# Edits to an antibody Fv against a clostridial ribosome-associated protein

The target is a ribosome-associated protein from Clostridia.

Target sequence: MPSKNVPITTPSIRLDQFLKWAGIAATGGQAKEMIAGGLVRVNGQTEKRRSHPIGPGDEVEIKGDSYKLTAAPVD

Starting Fv: VH: EVQLLESGGGLVQPGGSLRLSCAASGFTFRNYRMSWVRQAPGKGLEWVSAILINGDITYYADSVKGRFTISRDNSKNTLYLQMNSLRAEDTAVYYCAKNDIINNALTFWGQGTLVTVSS VL: DIQMTQSPSSLSASVGDRVTITCRASQSVDDDLNWYQQKPGKAPKLLIYAAKNLYSGVPSRFSGSGSGTDFTLTISSLQPEDFATYYCQQTFISSTTFGQGTKVEIK

Folding the sequences together gives this model.
Amino acid sequence: MPSKNVPITTPSIRLDQFLKWAGIAATGGQAKEMIAGGLVRVNGQTEKRRSHPIGPGDEVEIKGDSYKLTAAPVD
Amino acid sequence: EVQLLESGGGLVQPGGSLRLSCAASGFTFRNYRMSWVRQAPGKGLEWVSAILINGDITYYADSVKGRFTISRDNSKNTLYLQMNSLRAEDTAVYYCAKNDIINNALTFWGQGTLVTVSS
Amino acid sequence: DIQMTQSPSSLSASVGDRVTITCRASQSVDDDLNWYQQKPGKAPKLLIYAAKNLYSGVPSRFSGSGSGTDFTLTISSLQPEDFATYYCQQTFISSTTFGQGTKVEIK
């Protein structure tokens, strides 16, 4: 599956907040369930901690879709 | 400097339509989720709609679902709100606002455009 | 939807007073709670994000606390420029909602 770039303006973001920001989860509850259920991979490895920090260069995979975090300038 | 300039407000009869625009500058528009928030005269803030960075995911308040359509043109740095089947309760100042990754907070707001729906 | 209820709806205070505004969510919103200030005829401005984090350029007399359902905005020593209406906002779900507002007036 082609990767989607998701720019972020912070050095890091919590995994659950990223799922909400990218629209992968519509609610914090959905984000928690996806992560705790083992549906989310970070850099190829399953991640079950919703507060796990991710940042530019990291890749998140869920449901066959891939998302790459990229650095964006703070305006 | 960040600027958000709303336009397209005005007086419209119930059942009518109006299209709001928001011209963005001073930041990389395509990197941010954008929102519309409205405020009826003398009342509190009510979120209306949001659109994600590439426009493929949209969210609406229940009060406007099926009547309003949010869209964006990243090549023109412009956010839109198409409002159909307008009702008196849609009368408000409509703010364009920039969502930031910091807790999806609305870190910058335009000055708003007034929509009045009355006979 | 998650209803956000602010208390009080309005208050009168003097310069130098400590002011506390509360916000209660109808269900847990974790720390996904922002606070805004709005002056008459102006757009709102962000004060606090994620319950307790002071936004850039906001004076340190503003602070936020709480998690889950109960949140507090505190102004430690009220200044003349702080007379405004304050709103909380949950961002836990995509259908974000604001509290009804708390108007802080000069006594």
């Amino acid at each position: 599956m082609p990767s989607k770039n998701v720019p972020i303006t912070t050095p890091s973001i919590r995994l659950d907040q990223f799922l909400k920001w990218a629209g992968i989860a519509a609610t914090g509850g959905q984000a928690k369930e996806m992560i705790a259920g083992g549906l989310v991979r970070v850099n190829g490895q399953t991640e079950k901690r919703r507060s796990h920090p991710i940042g530019p260069g990291d890749e998140v995979e869920i449901k066959g879709d891939s998302y790459k975090l990229t650095a964006a300038p703070v305006d | 400097e960040v600027q958000l300039l709303e336009s397209g407000g005005g007086l419209v009869q119930p059942g009518g339509s109006l299209r709001l625009s928001c011209a963005a500058s001073g930041f990389t528009f395509r990197n941010y989720r954008m929102s519309w928030v409205r405020q009826a005269p003398g009342k509190g803030l009510e979120w209306v709609s949001a659109i994600l960075i590439n426009g493929d995911i949209t969210y609406y308040a229940d009060s406007v679902k099926g009547r309003f359509t949010i869209s964006r043109d990243n090549s023109k740095n412009t956010l839109y709100l198409q409002m159909n089947s307008l009702r008196a309760e849609d009368t408000a100042v409509y703010y364009c606002a920039k969502n930031d990754i910091i807790n999806n907070a609305l870190t910058f707001w335009g000055q708003g455009t007034l929509v009045t729906v009355s006979s | 939807d998650i209803q956000m209820t602010q208390s009080p709806s309005s208050l009168s205070a003097s310069v130098g007073d400590r002011v506390t505004i509360t916000c209660r969510a109808s269900q847990s919103v974790d720390d996904d709670l922002n606070w805004y200030q709005q002056k008459p005829g102006k757009a709102p401005k962000l004060l606090i994000y994620a319950a307790k984090n002071l936004y850039s350029g906001v004076p340190s007399r503003f602070s936020g606390s709480g998690s889950g359902t109960d949140f507090t905005l505190t102004i430690s020593s009220l200044q003349p420029e702080d007379f405004a209406t304050y709103y909380c906002q949950q961002t836990f779900i995509s259908s974000t909602t604001f509290g009804q507002g708390t108007k802080v007036e000069i006594k």

All structures and binding outcomes described here are predicted by computation, and none has been measured.

## H:L52M

The edit H:L52M, in CDR-H2, ranks far worse than the starting Fv. (H: and L: mark the heavy and light chains, each numbered sequentially; residues without a prefix belong to the target.) H:Leu52 lies at the edge of contact with Trp21, Ala22 and Gly23, whereas methionine settles against Ala22. Elsewhere, H:Ile57 leaves Gly23 and L:Asp30 loses its salt bridge to Lys32, although L:Asp31 gains one to Arg14. Changes across both chains suggest that the longer side chain shifts how the Fv sits. The starting Fv remains the parent sequence, the best design so far and the basis for the next mutant.

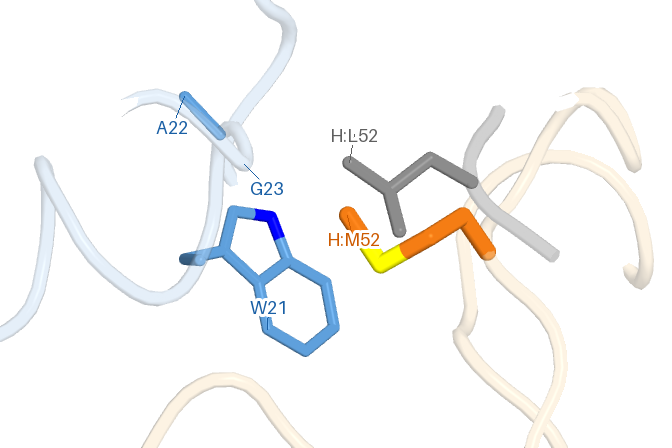
H:L52M beside Trp21, Ala22 and Gly23, with the old side chain in gray, the new one in orange and target residues in blue. In every panel, a dashed line is a polar contact in that particular model; the text follows the consensus of the predictions, so the two can differ.

## H:D100E

The CDR-H3 mutant H:D100E ranks about level with the parent sequence. Aspartate and glutamate both only graze Thr9 and Trp21. The extra methylene preserves the charge and finds no new partner, and the edit is not kept.

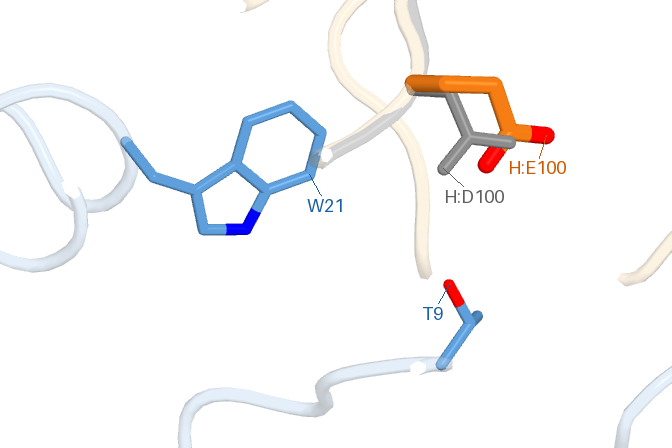
H:D100E with target residues Thr9 and Trp21.

## H:D56Y

With H:D56Y in CDR-H2, the design ranks worse. Neither aspartate nor tyrosine holds a steady contact with the target here, so the contacts do not explain the decline. The bulky ring may be poorly accommodated in this loop, and H:Asp56 stays.

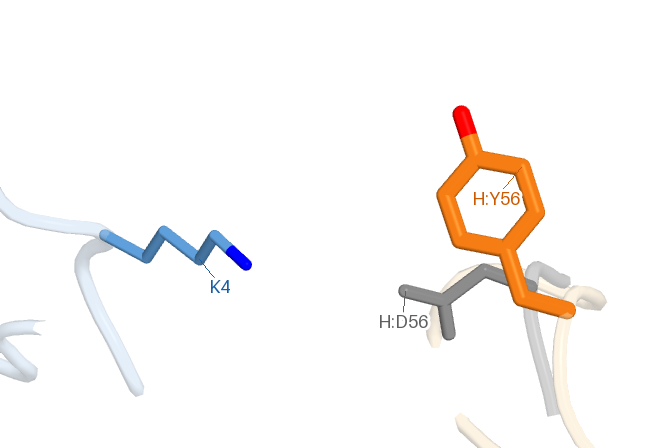
H:D56Y with target residue Lys4.

## H:R33L

H:R33L, in CDR-H1, ranks far worse than the parent sequence. H:Arg33 donates hydrogen bonds to the backbone of Lys20 and Trp21 and also rests against Trp21. Leucine offers a nonpolar surface but has neither the reach nor the side-chain donors of arginine. The mutant cannot be placed reliably on the target, which suggests that the arginine helps anchor the complex. It is retained.

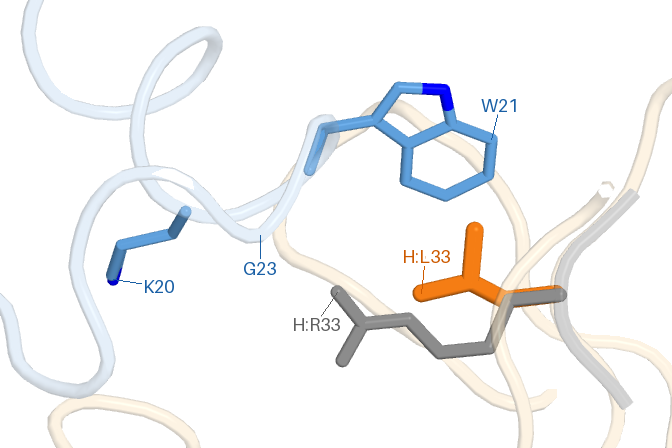
H:R33L with target residues Lys20, Trp21 and Gly23.

## H:T28I

The CDR-H1 edit H:T28I leaves the ranking essentially unchanged. H:Thr28 uses its backbone to hydrogen-bond to Asp75, while isoleucine instead leans on Pro73. A polar contact near the target's C-terminus seems to be traded for a nonpolar one of similar value. The parent sequence keeps threonine.

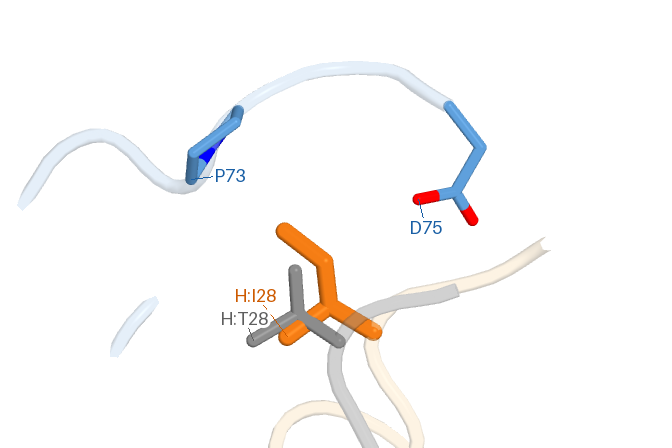
H:T28I with target residues Pro73 and Asp75.

## L:D32E

Lengthening an acidic side chain in CDR-L1 with L:D32E gives a mutant that ranks worse. Glutamate preserves both the hydrogen bond to Gln17 and the salt bridge to Lys20, and the backbone of L:Phe92 even gains a hydrogen bond to Lys20. The contacts alone therefore do not account for the result. The longer side chain may have to adopt a less favorable conformation to reach the same partners. The edit is dropped.

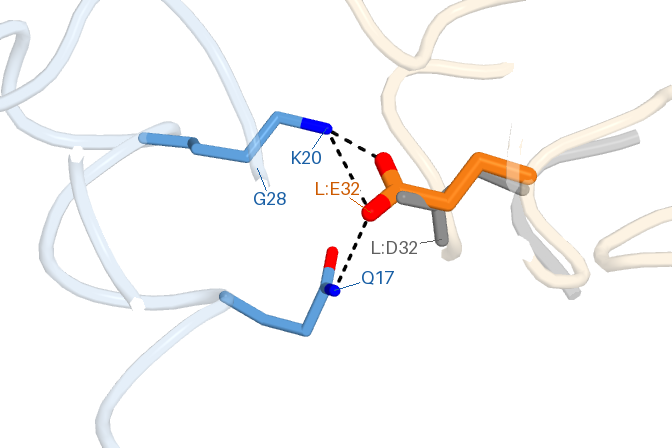
L:D32E with target residues Gln17, Lys20 and Gly28.

## H:I101L

The CDR-H3 mutant H:I101L ranks far worse. H:Ile101 nestles among Ile8, Thr10, Ile13 and Trp21, and leucine touches the same residues, so no lost partner explains the fall. The two side chains match in size but branch at different carbons. The site may be sensitive to that shape, making hydrophobicity alone insufficient. Isoleucine stays.

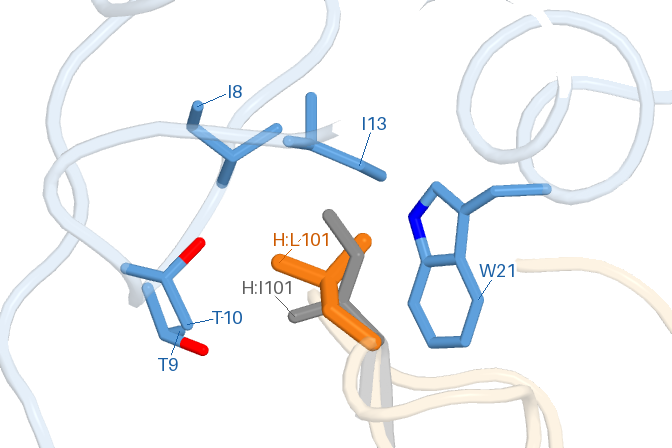
H:I101L with target residues Ile8, Thr9, Thr10, Ile13 and Trp21.

## H:N31D

H:N31D, in CDR-H1, ranks worse than the parent sequence and is not adopted. Both asparagine and aspartate lie against Pro7. Since their shapes are so similar, the likely cost is a negative charge placed beside a nonpolar ring with no compensating partner.

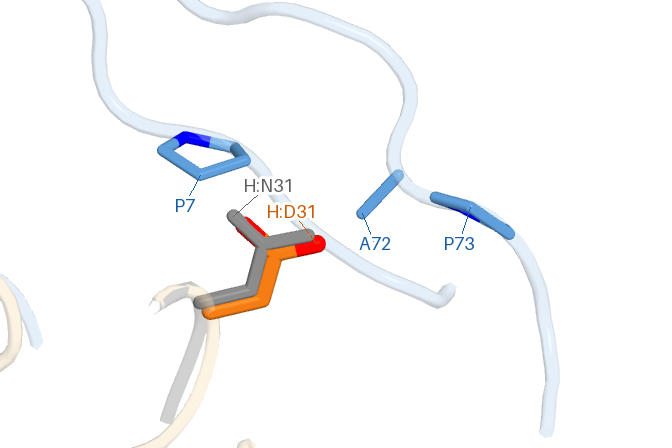
H:N31D with target residues Pro7, Ala72 and Pro73.

## H:R33E

After the charge reversal H:R33E, the design ranks far worse. The prediction no longer settles on a dependable binding arrangement. Glutamate cannot replace arginine as a hydrogen-bond donor to the backbone of Lys20 and Trp21, and it offers less surface to the tryptophan. Together with the leucine mutant, this points to a need for arginine's combination of length and donor groups. H:Arg33 remains.

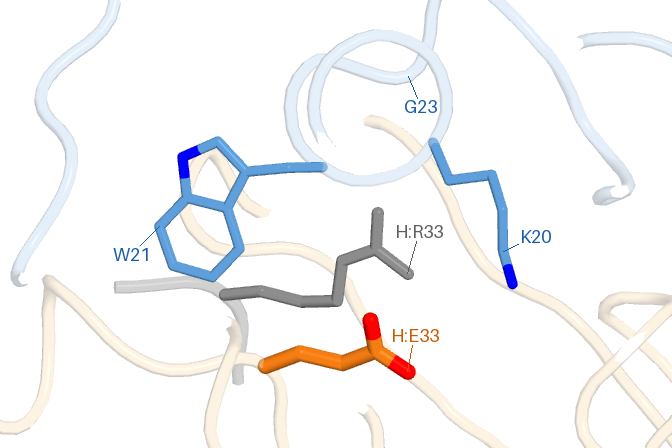
H:R33E with target residues Lys20, Trp21 and Gly23.

## H:I101K

Placing lysine in CDR-H3 with H:I101K yields a mutant that ranks far worse. Where isoleucine fits against Ile8, Thr10, Ile13 and Trp21, the mutant's position is too uncertain for contacts to be assigned. A long, positively charged side chain probably suits this compact, largely nonpolar site poorly. The parent sequence is unchanged.

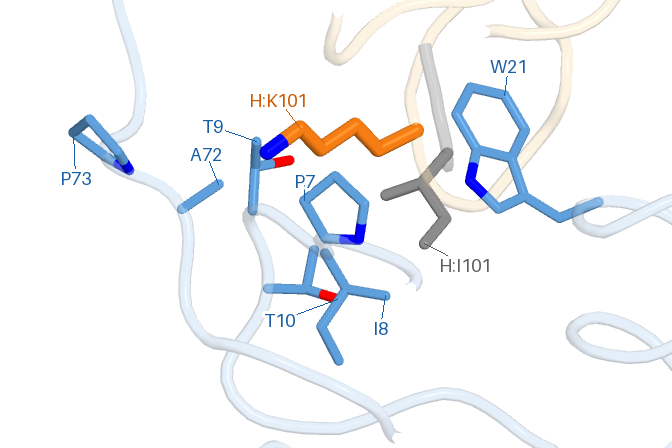
H:I101K laid onto the pose of the parent sequence, with target residues Pro7, Ile8, Thr9, Thr10, Trp21, Ala72 and Pro73.

## H:N31V

The CDR-H1 mutant H:N31V ranks better. Valine keeps the contact that asparagine makes with Pro7 and adds one with Ala72. Proline and alanine present a small nonpolar patch, which plausibly explains why valine improves on asparagine while aspartate falls below it. This mutant becomes the parent sequence.

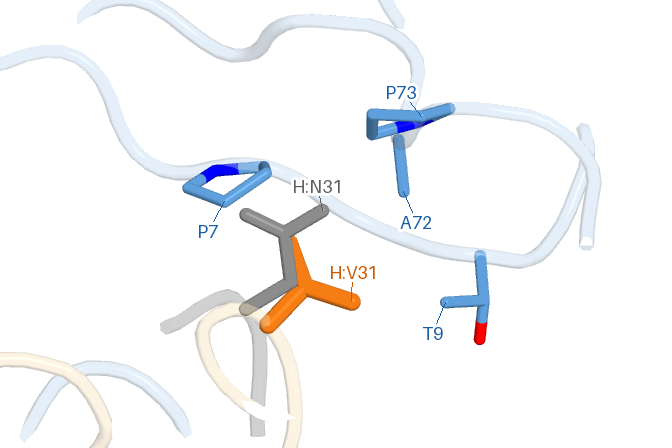
H:N31V with target residues Pro7, Thr9, Ala72 and Pro73.

## H:I101D

H:I101D ranks about the same as the new parent sequence. Aspartate maintains isoleucine's contacts with Ile8, Thr10, Ile13 and Trp21 and also meets Thr9. Its carboxylate hydrogen-bonds to the backbones and side chains of Thr9 and Thr10, and its own backbone bonds to Thr9. Elsewhere, H:Val31 reaches Pro73 and L:Asp31 forms a salt bridge with Arg14.

These polar interactions may repay the cost of partly burying a charge. The site thus appears to accept either isoleucine's particular shape or a short acid that engages the threonines, and neither leucine nor lysine supplies those features. With no clear gain, H:Ile101 is kept.

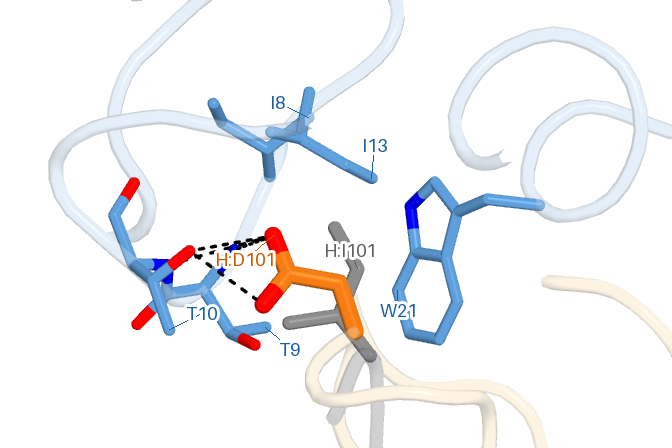
H:I101D with target residues Ile8, Thr9, Thr10, Ile13 and Trp21.

## L:D32S

With L:D32S in CDR-L1, the mutant ranks far worse. Serine loses the hydrogen bond to Gln17 and the salt bridge to Lys20, which it now only brushes. A new contact between H:Ile102 and Thr10 does not make up the difference. Taken with the glutamate mutant, this suggests that both charge and length matter here, and L:Asp32 is retained.

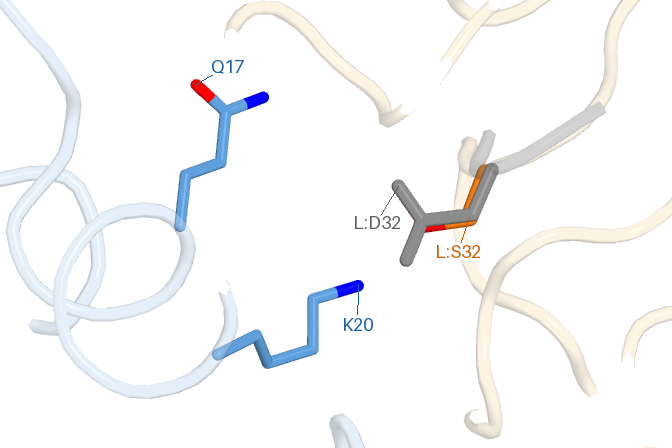
L:D32S with target residues Gln17 and Lys20.

## H:F27Y

Adding a hydroxyl in CDR-H1 through H:F27Y makes no clear difference to the ranking. In the current parent sequence, H:Phe27 has only a glancing contact with Asp75, and tyrosine does the same. The hydroxyl gains no steady bond to the target, and the edit is left out.

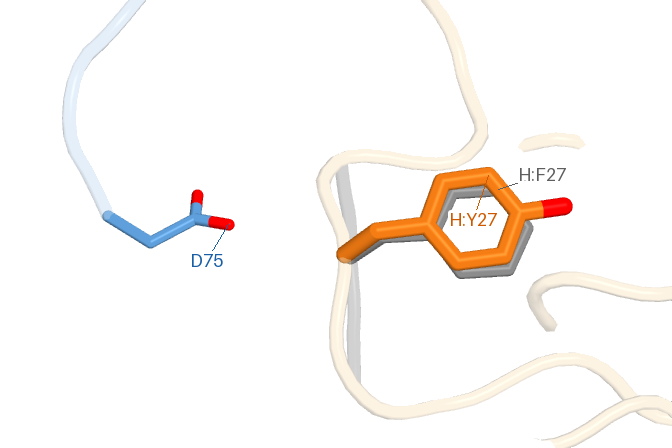
H:F27Y with target residue Asp75.

## H:N54D/L:F92W

The double mutant H:N54D/L:F92W ranks better than the parent sequence. In CDR-H2, H:Asn54 has no consistent target partner, whereas aspartate forms a salt bridge with Lys4. In CDR-L3, tryptophan preserves phenylalanine's backbone-to-backbone hydrogen bond with Gly28 and its contact with Gly28 and Gly29. Glycines leave the target backbone exposed, allowing a broad aromatic ring to lie close.

The new charge pair, the larger ring or both could be responsible, since neither edit is tested alone. Both are carried forward.

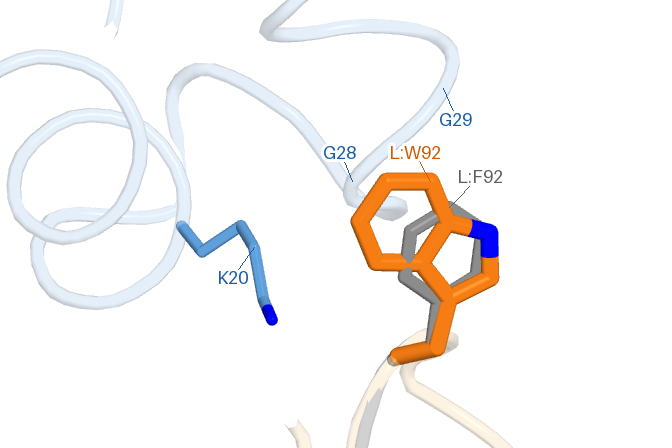
L:F92W with target residues Lys20, Gly28 and Gly29.

## L:I93D

The CDR-L3 edit L:I93D ranks better and joins the parent sequence. Aspartate sits against Thr27, as isoleucine does, and the new contacts appear elsewhere: H:Tyr59 meets Ala26, and the backbone of L:Trp92 hydrogen-bonds to Lys20. The smaller, polar residue may let the neighboring loops settle closer to the target. It forms no salt bridge of its own, so the benefit may be indirect.

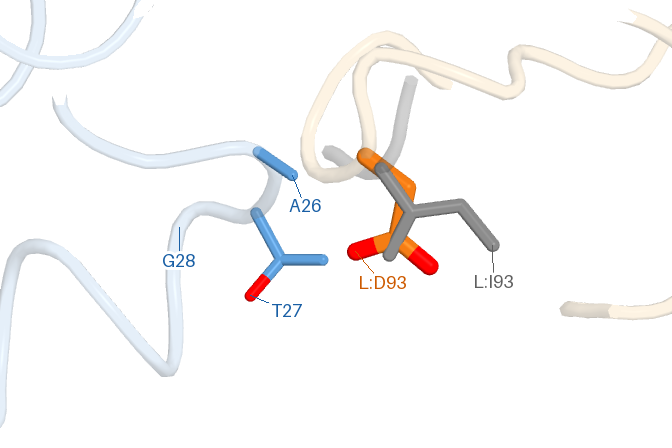
L:I93D with target residues Ala26, Thr27 and Gly28.

## L:D30E

L:D30E, in CDR-L1, ranks on a par with the parent sequence. Either acid forms a salt bridge with Arg50, whose flexible side chain can presumably absorb the difference in length. This contrasts with the cost of the same exchange at L:Asp32. The edit is not taken up.

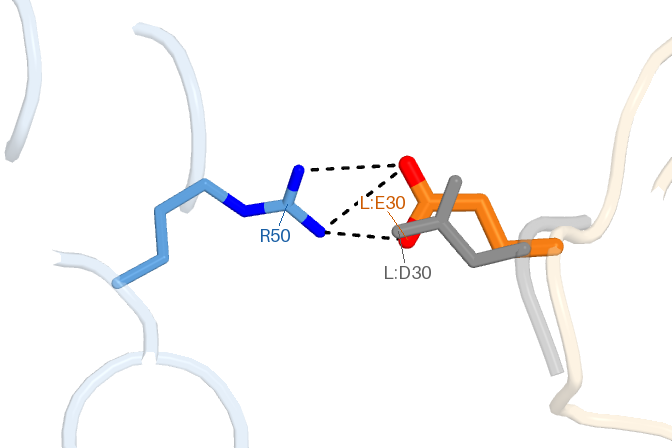
L:D30E with target residue Arg50.

## H:D56S

The CDR-H2 mutant H:D56S ranks about the same. In this parent sequence, H:Asp56 has a salt bridge with Lys4, which serine reduces to a marginal contact. That bridge appears dispensable, perhaps because H:Asp54 also pairs with Lys4. Tolerance of serine fits the idea that tyrosine's bulk causes the earlier decline, though the two mutants have different parent sequences. Aspartate stays.

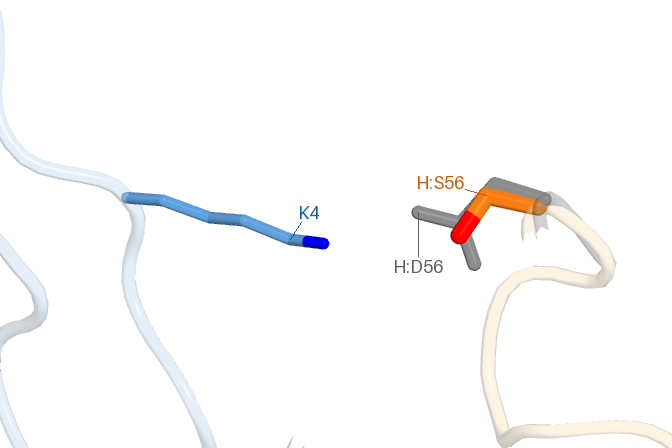
H:D56S with target residue Lys4.

## H:N31V/H:N54D/L:F92W/L:I93D

The best design overall combines these four edits. It ranks far better than the starting Fv, and its interface is predicted with confidence.

Final Fv: VH: EVQLLESGGGLVQPGGSLRLSCAASGFTFRVYRMSWVRQAPGKGLEWVSAILIDGDITYYADSVKGRFTISRDNSKNTLYLQMNSLRAEDTAVYYCAKNDIINNALTFWGQGTLVTVSS VL: DIQMTQSPSSLSASVGDRVTITCRASQSVDDDLNWYQQKPGKAPKLLIYAAKNLYSGVPSRFSGSGSGTDFTLTISSLQPEDFATYYCQQTWDSSTTFGQGTKVEIK

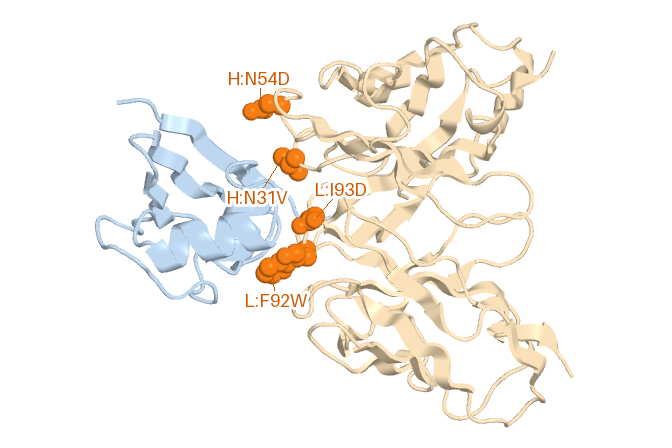
The whole final complex, with the target in pale blue, the binder in pale orange and the side chains that differ from the start as orange spheres.

The predictions favor a binder built around H:Arg33, L:Asp32 and H:Ile101. H:Arg33 supplies a long hydrogen-bond donor that reaches the Lys20 backbone and lies against Trp21. L:Asp32 provides a short acid for Gln17 and Lys20. H:Ile101 fits the site formed by Ile8, Thr10, Ile13 and Trp21, where aspartate is the only tested alternative that holds its rank.

Around this core, the predictions favor a small nonpolar residue, H:Val31, against Pro7 and Ala72, and L:Asp93 over isoleucine beside Thr27. They also favor, as a pair, acidic H:Asp54 near Lys4 and aromatic L:Trp92 over Gly28 and Gly29. The CDR-L3 backbone completes the modelled interface with hydrogen bonds to Lys20, Ala26 and Gly28. The peripheral residues H:Phe27, H:Thr28, H:Asp100 and L:Asp30 tolerate the edits tried without clear gain.

For predicted binding, the edits most worth avoiding are leucine or glutamate in place of H:Arg33, leucine or lysine for H:Ile101, serine for L:Asp32 and methionine for H:Leu52. Glutamate for L:Asp32, aspartate at the H:Val31 position and tyrosine for H:Asp56 carry smaller but clear costs. Against this target, even a chemically conservative edit can rank far worse while touching all the same residues.